Nanobody design against a DUF5655 domain-containing protein

The target is a DUF5655 domain-containing protein from Eubacteriales: MLIENENDFRNRLIELNRKKNSIEMVIGTNLTIIFSKVIFKKNSDIEDYLNKVFETNYLPYVMKSRSLIGARLTRTIYNYDKESLNIMLKRLFDYFDFNQENKGQPEISKEKPSISKWIQGIKNGQ

The starting nanobody, numbered sequentially like the target, is: QVQLQESGGGLVQPGGSLRLSCAASGFTFSTYIMRWYRQAPGEEREFVAFISKNDGSTNYADSVKGRFTISRDNGKNTLYLQMNSLKPEDTAVYFCVAQDGDGRNSWGQGTQVTVSS

Backbone model:
């Protein structure tokens, strides 16, 4: 697992924003997110992410396995056209309250402390 | 099988308005992301508008933002595009597009919109 703390996660999102035209980067980053027990403590915690960012609703047996979730999500992302990919990426960054407009320097302000609080909420939900 | 039928196209003067409809059948409409694309003669298909299945959030191409409004009525299985302040460059065939949970697109046949003085 490459994401072990908030700073690792922030750096991963910065890299994704820089390389968002690479389908391999998008897939790889999402797999890292899906497999991170720091970001998502339980498989059920992943469901909200998938619904809001990808609007998927995988069958219950898929949701019991991060490997199956990862395989299905990889297929979903690979089928996206460019506009679907761009919309998903905007939703991903919004989900984690990552500020794309400050270009390579995510701003976690007091008015929008969501990325730190969201990650902290995941850790505390263990 | 996904079936999409666009209607409401036509000839309109610059500055005018049109409302496109897309009747959907053969699938559970409320579980699909819906979009509008357009294609002018000799051009590639161009994204126009997107509407979420989950919360109704929308996204638009920069060229139409503020002039076009996408909406959906899940009770009538119908997607809409309200087009205001039309310009000659909006002339195109407009396509309704449904996206499933695997990211695959199904396309309607299109409806012609012509903006001409």
């Amino acid at each position: 697992m490459l994401i072990e703390n908030e700073n690792d996660f922030r750096n991963r999102l910065i890299e994704l924003n820089r390389k968002k035209n690479s389908i391999e980067m998008v897939i790889g980053t999402n797999l890292t997110i899906i497999f991170s027990k720091v970001i998502f403590k339980k498989n059920s915690d992943i469901e909200d992410y998938l619904n809001k960012v990808f609007e998927t609703n995988y069958l219950p047996y898929v949701m019991k396995s991060r490997s199956l979730i990862g395989a299905r999500l990889t297929r979903t992302i690979y089928n996206y056209d460019k506009e679907s990919l761009n919309i998903m990426l905007k939703r991903l960054f919004d989900y984690f309250d990552f500020n794309q407009e400050n270009k390579g320097q995510p701003e976690i302000s007091k008015e929008k402390p969501s990325i730190s609080k969201w990650i902290q909420g995941i850790k505390n939900g263990q | 099988q996904v079936q999409l039928q666009e209607s409401g196209g036509g000839l309109v003067q610059p500055g005018g308005s049109l409302r496109l409809s897309c009747a959907a059948s053969g699938f559970t409409f409320s579980t699909y992301i819906m979009r509008w694309y357009r294609q002018a003669p000799g051009e590639e298909r161009e994204f126009v508008a997107f509407i979420s299945k989950n919360d109704g959030s929308t996204n638009y191409a920069d060229s139409v933002k503020g002039r076009f409004t996408i909406s959906r009525d899940n009770g009538k299985n119908t997607l809409y595009l309200q087009m205001n302040s039309l310009k000659p460059e909006d002339t195109a065939v407009y396509f309704c597009v449904a996206q499933d949970g695997d990211g695959r697109n199904s396309w309607g046949q299109g409806t012609q919109v012509t903006v001409s003085s």

All structures and binding effects described here are computed predictions, and none has been measured.

The first trial, I33L+S52D, greatly reduces predicted binding. In the starting design, which is the first baseline, I33 in CDR1 rests against target E55 and S52 in CDR2 donates a hydrogen bond to it. The variant cannot be placed reliably on the target. Aspartate beside a glutamate suggests charge repulsion, although the leucine may contribute too.

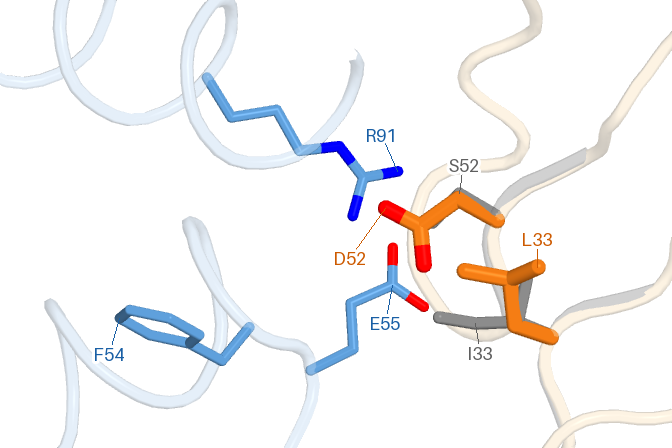
S52D and I33L are overlaid on the earlier pose near target F54, E55 and R91, with old side chains gray, new ones orange and target residues blue. Only one of the repeated predictions is pictured each time, with dashes for its possible hydrogen bonds; only those that persist from model to model count as bonds in the text.

S52T+R104Y is expected to reduce affinity sharply, and its position on the target is uncertain. Threonine keeps the hydroxyl that bonds to target E55 but adds a methyl group, while tyrosine removes a CDR3 positive charge close to target R75. Both look tolerable on paper, and the baseline contacts do not explain the loss.

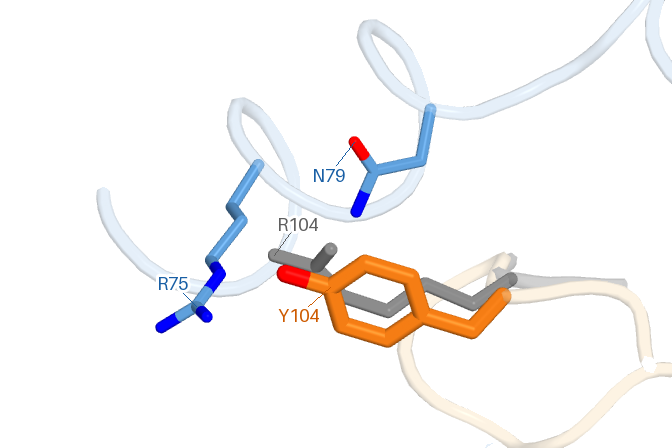
R104Y is overlaid on the earlier pose beside target R75 and N79.

With N59F+G103R, predicted binding is much reduced. Binder N59 in CDR2 only grazes target I87 and K90, and G103 in CDR3 lies loosely against target T76, N79 and Y80. No dependable pose emerges. A long cationic side chain may suit the glycine site poorly, with target R75 nearby, but its effect cannot be separated from the phenylalanine's.

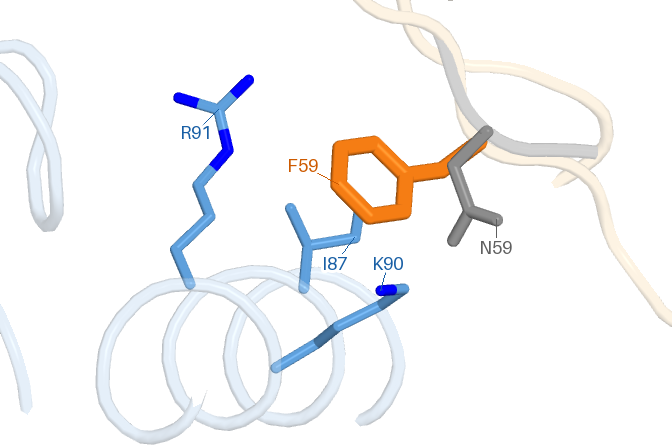
N59F is shown with target I87, K90 and R91.

I33M improves predicted binding and becomes the baseline. Methionine lies against target E55 just as isoleucine does, so a change of partner does not account for the gain. Its longer, flexible side chain may simply fit this surface better than a branched one.

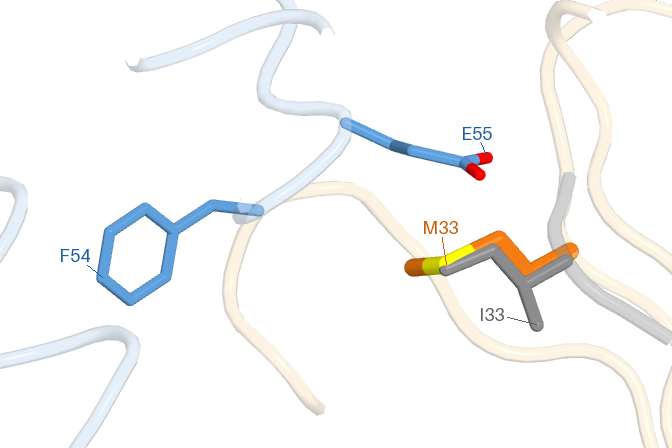
I33M is shown next to target F54 and E55.

For M33E+N54V, the expected result is a large drop in affinity, with no trustworthy pose. In the baseline, both binder residues touch target E55, and N54 also hydrogen bonds to the backbone and side chain of target N51. Valine has no polar group for those bonds, and glutamate would bring a negative charge up to E55. Either could be responsible.

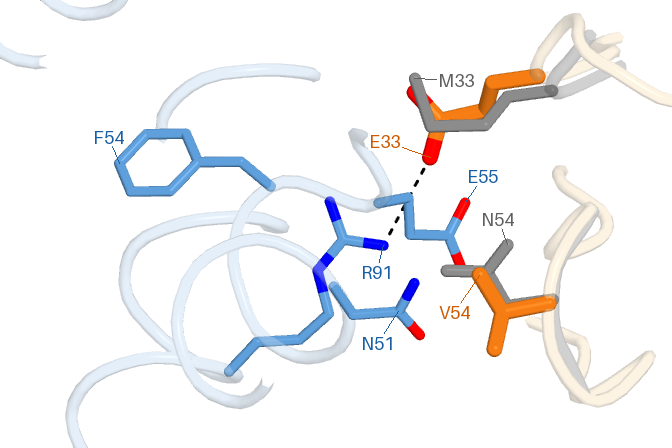
N54V and M33E are shown with target N51, F54, E55 and R91.

K53A+R104D is expected to enhance affinity greatly, and both mutations enter the baseline. Binder R104 sits near the like-charged target R75, whereas D104 forms a salt bridge with it. In CDR2, A53 gives up the lysine's side-chain contacts with target E55 but keeps the backbone hydrogen bond.

The pose also shifts. Binder T31 and Y32 now engage target N57, M33 reaches target M88, and binder D55 no longer sits close to target E55. Hydrogen bonds from binder N54 to the target N51 side chain and from binder S57 to target R91 are lost. Turning repulsion into attraction at R75 is an appealing explanation for the gain, but neither mutation is tested alone.

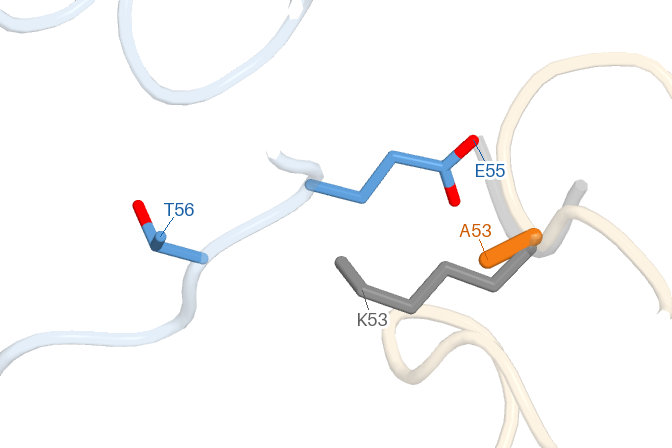
K53A is shown beside target E55 and T56.

Predicted binding is strongly reduced by N105F. This CDR3 asparagine hydrogen bonds to the backbone of target N79 in the baseline, while phenylalanine can only lie against N79 and Y80. Binder R35 also loses its salt bridge to target D81, and binder M33 and F50 lose contact with target M88. The ring apparently cannot make up for the polar bond and the disturbance around it.

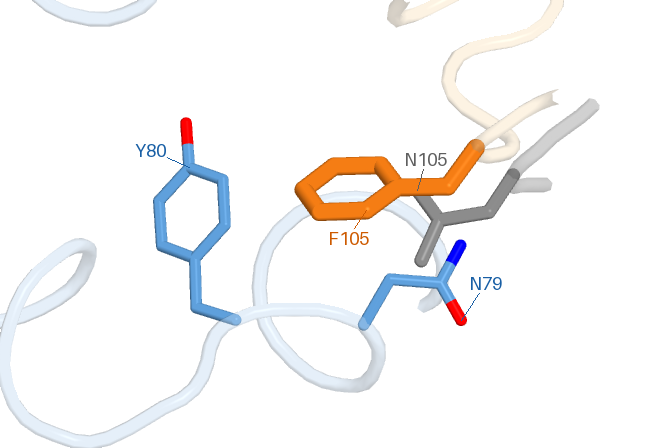
N105F is shown against target N79 and Y80.

M33S+G101E is expected to reduce affinity severely and leaves the binder's placement unresolved. Serine is probably too short to reproduce the methionine's packing against target E55 and M88. Binder G101 makes only glancing contact with target N57, Y58 and R72, and although glutamate might pair with that arginine, it also adds bulk and restricts the CDR3 backbone.

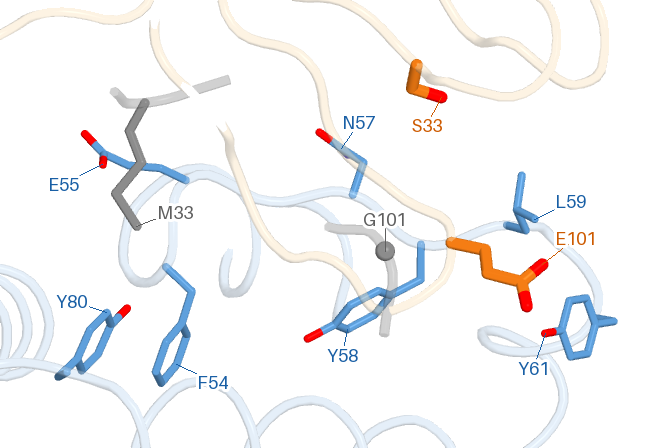
G101E and M33S are shown with target F54, E55, N57, Y58, L59, Y61 and Y80.

With N105Q, predicted binding is again much reduced, and the complex cannot be modelled with confidence. Glutamine retains the amide that bonds to the backbone of target N79 but holds it one carbon farther out. Together with N105F, this suggests that the site needs both the polarity and the short reach of asparagine.

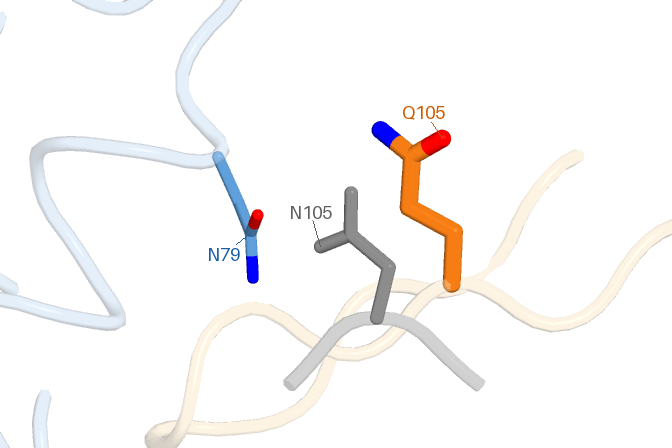
N105Q is shown near target N79.

G103P+D104E brings a large reduction in predicted binding and no reliable pose. The backbone of binder G103 hydrogen bonds to target N79, and proline would stiffen the loop and remove its backbone NH at this site. Glutamate keeps the charge that pairs with target R75 but lengthens the side chain. Proline seems the more disruptive change, though the pair does not establish that.

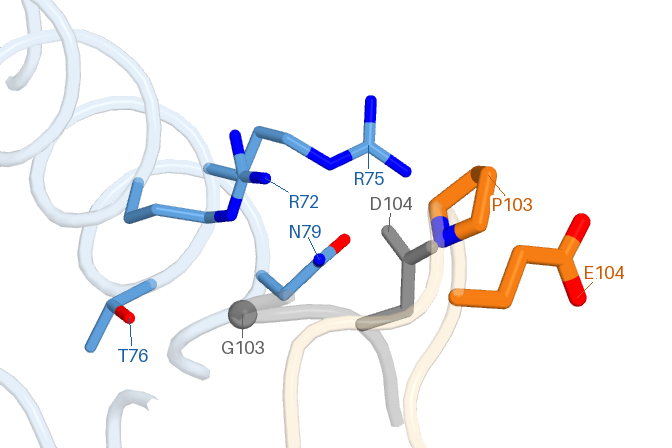
G103P and D104E are overlaid on the earlier pose with target R72, R75, T76 and N79.

D102E+D104Y is expected to reduce affinity substantially. Binder D102 forms a salt bridge with target R72 and a backbone hydrogen bond to R75. E102 pairs with both arginines, touches target Y58 and moves its backbone bond to target T76. Y104 lies against target R75 and N79 but cannot form the aspartate's salt bridge. The pose shifts, and binder T31 and Y32 lose their hold on target N57, so the local gains at 102 come with losses elsewhere.

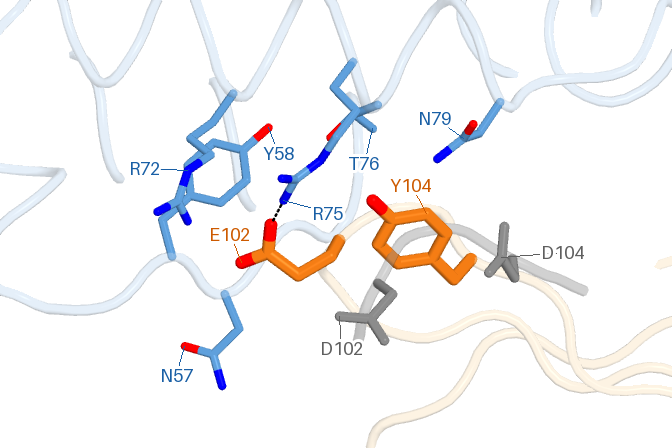
D102E and D104Y are shown with the old binder laid onto the new pose, near target N57, Y58, R72, R75, T76 and N79.

With F50L+N59W, predicted binding is improved, and the pair joins the baseline. Binder F50 covers target I87, M88 and R91, while the smaller L50 only skims them. W59 keeps the asparagine's contact with I87 and extends to R91, a suitable setting for a broad aromatic ring. Binder M33 and R35 also gain contact with target Y80, and binder N54 gains a backbone hydrogen bond to target E55. Tryptophan may take over the packing that leucine gives up, but the benefit belongs to the pair.

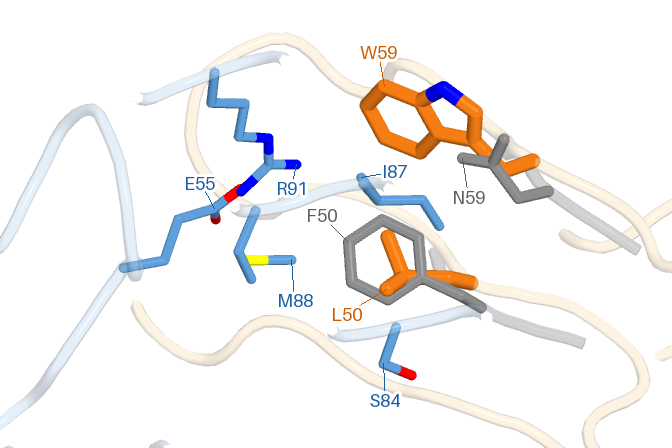
F50L and N59W are shown with target E55, S84, I87, M88 and R91.

G103S greatly reduces predicted binding. The backbone hydrogen bond to target N79 disappears, and serine merely brushes target R75. Farther away, binder M33 loses target Y80 and M88, and binder R35 loses Y80. Since even a small side chain is so costly, the loop probably needs a shape that glycine adopts most easily, which also fits the arginine and proline results.

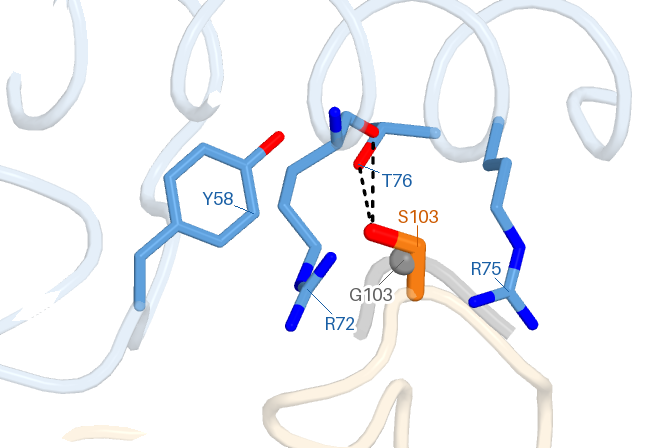
G103S is shown with target Y58, R72, R75 and T76.

A steep reduction in affinity is expected for M33G. Methionine now spans target E55, Y80 and M88, whereas glycine retains only a faint contact with E55. Binder R35 loses both its contact with Y80 and its salt bridge to target D81, although binder N54 gains a hydrogen bond to E55. The methionine side chain appears to fill space and help seat its neighbor.

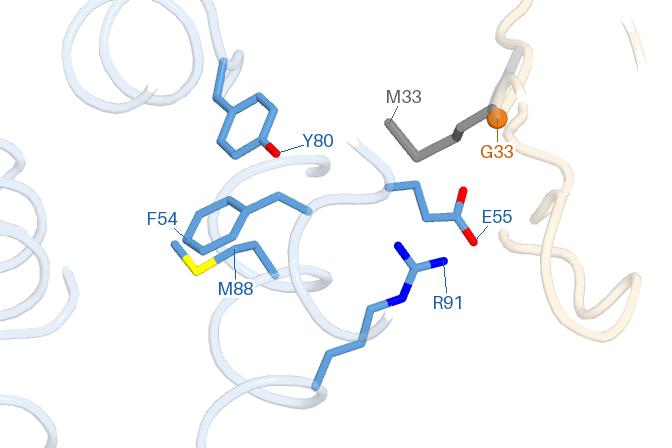
M33G is shown with target F54, E55, Y80, M88 and R91.

Y32W+Q99H leaves predicted binding much reduced. Binder Y32 rests against target N57, but the larger tryptophan makes little contact there. In CDR3, Q99 hydrogen bonds to the backbone and side chain of target T76 and touches Y80, while histidine keeps only a packing contact with T76. Binder M33, R35 and N54 lose contacts as well. Both substituted sites fit less closely, so the cost cannot be assigned to one.

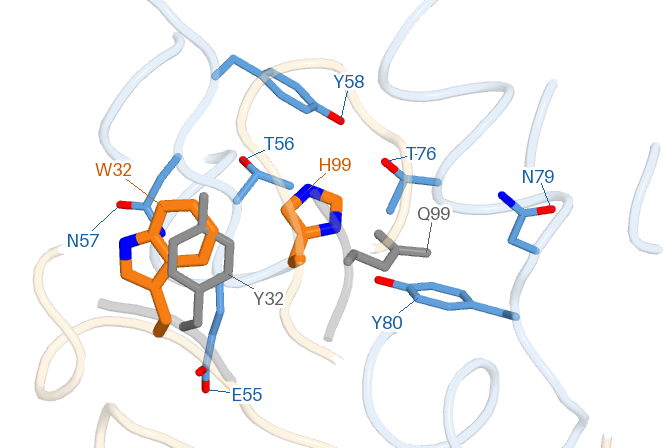
Q99H and Y32W are shown with target E55, T56, N57, Y58, T76, N79 and Y80.

R35H is expected to reduce affinity sharply, with no credible placement of the binder. The CDR1 arginine lies along target Y80, forms a salt bridge with D81 and hydrogen bonds to S84. Histidine is shorter and mostly uncharged at neutral pH, so it probably cannot serve these partners together.

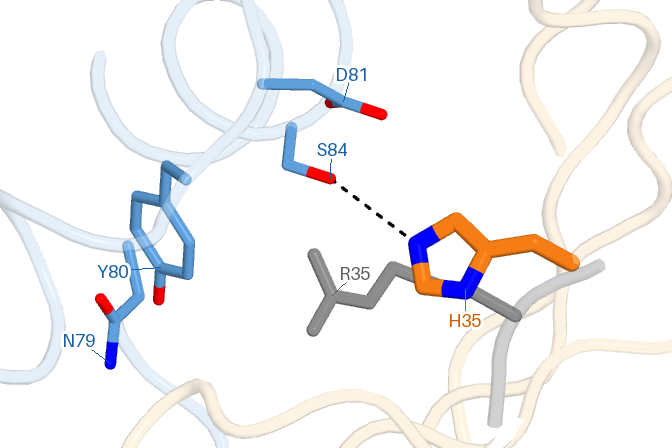
R35H is shown with target N79, Y80, D81 and S84.

Under S52Y+G103H, predicted binding is heavily reduced and the pose is undetermined. Tyrosine puts a large ring where serine bonds to target E55, and histidine replaces the glycine whose backbone bonds to target N79. Given the G103S result, losing glycine could be enough, so this trial says little about tyrosine itself.

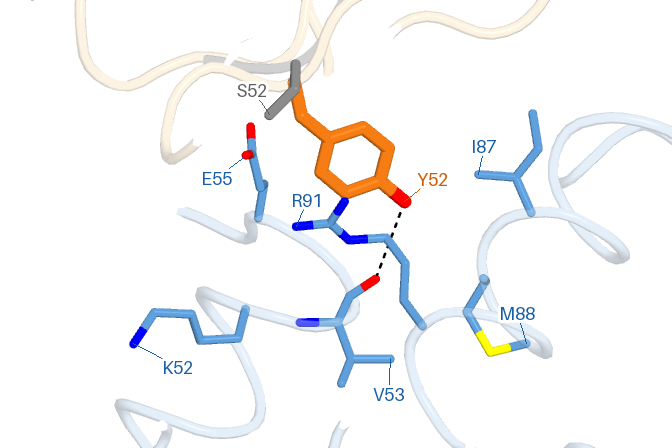
S52Y is shown with target K52, V53, E55, I87, M88 and R91.

The best design overall carries I33M+F50L+K53A+N59W+R104D. Its predicted binding is greatly improved over the start, and its interface is modelled with confidence.

Its sequence is: QVQLQESGGGLVQPGGSLRLSCAASGFTFSTYMMRWYRQAPGEEREFVALISANDGSTWYADSVKGRFTISRDNGKNTLYLQMNSLKPEDTAVYFCVAQDGDGDNSWGQGTQVTVSS

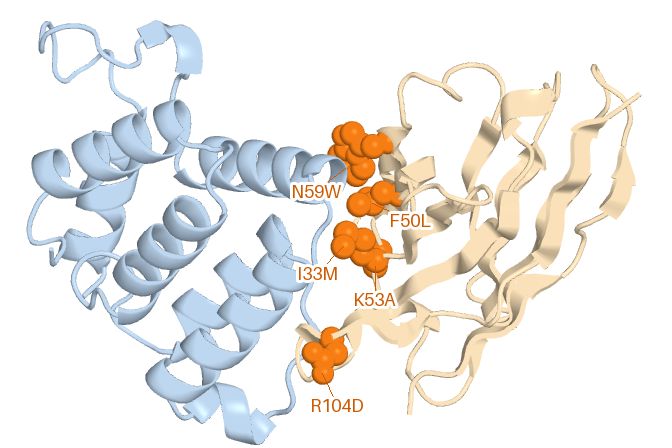
The whole final complex shows the target in pale blue and the binder in pale orange, with side chains that differ from the start as orange spheres.

The predictions favor a binder that matches the target's charged patches and fills the surface between them. Target R72 and R75 are met by short acidic side chains at binder 102 and 104. Target D81 pairs with a long cationic side chain, R35, supported by framework Y37 and F47. Between target E55, Y80 and M88, the preferred residue is a flexible, hydrophobic methionine at binder 33. Target I87 and R91 accept tryptophan at binder 59 together with the smaller leucine at 50.

The polar contacts appear to need precise geometry. The favored design keeps binder G103 and N105 for target N79, Q99 for target T76, and T31 and Y32 for target N57. Small binder residues S52, A53 and N54 surround target E55, with N54 also bonding to target N51.

The clearest changes to avoid, each unfavorable alone in the predictions, are replacing G103, enlarging N105, shortening R35 and removing the side chain at 33. Acidic residues facing target E55, basic residues facing target R75 and replacements for S52 also look unfavorable, although that evidence comes only from paired mutations.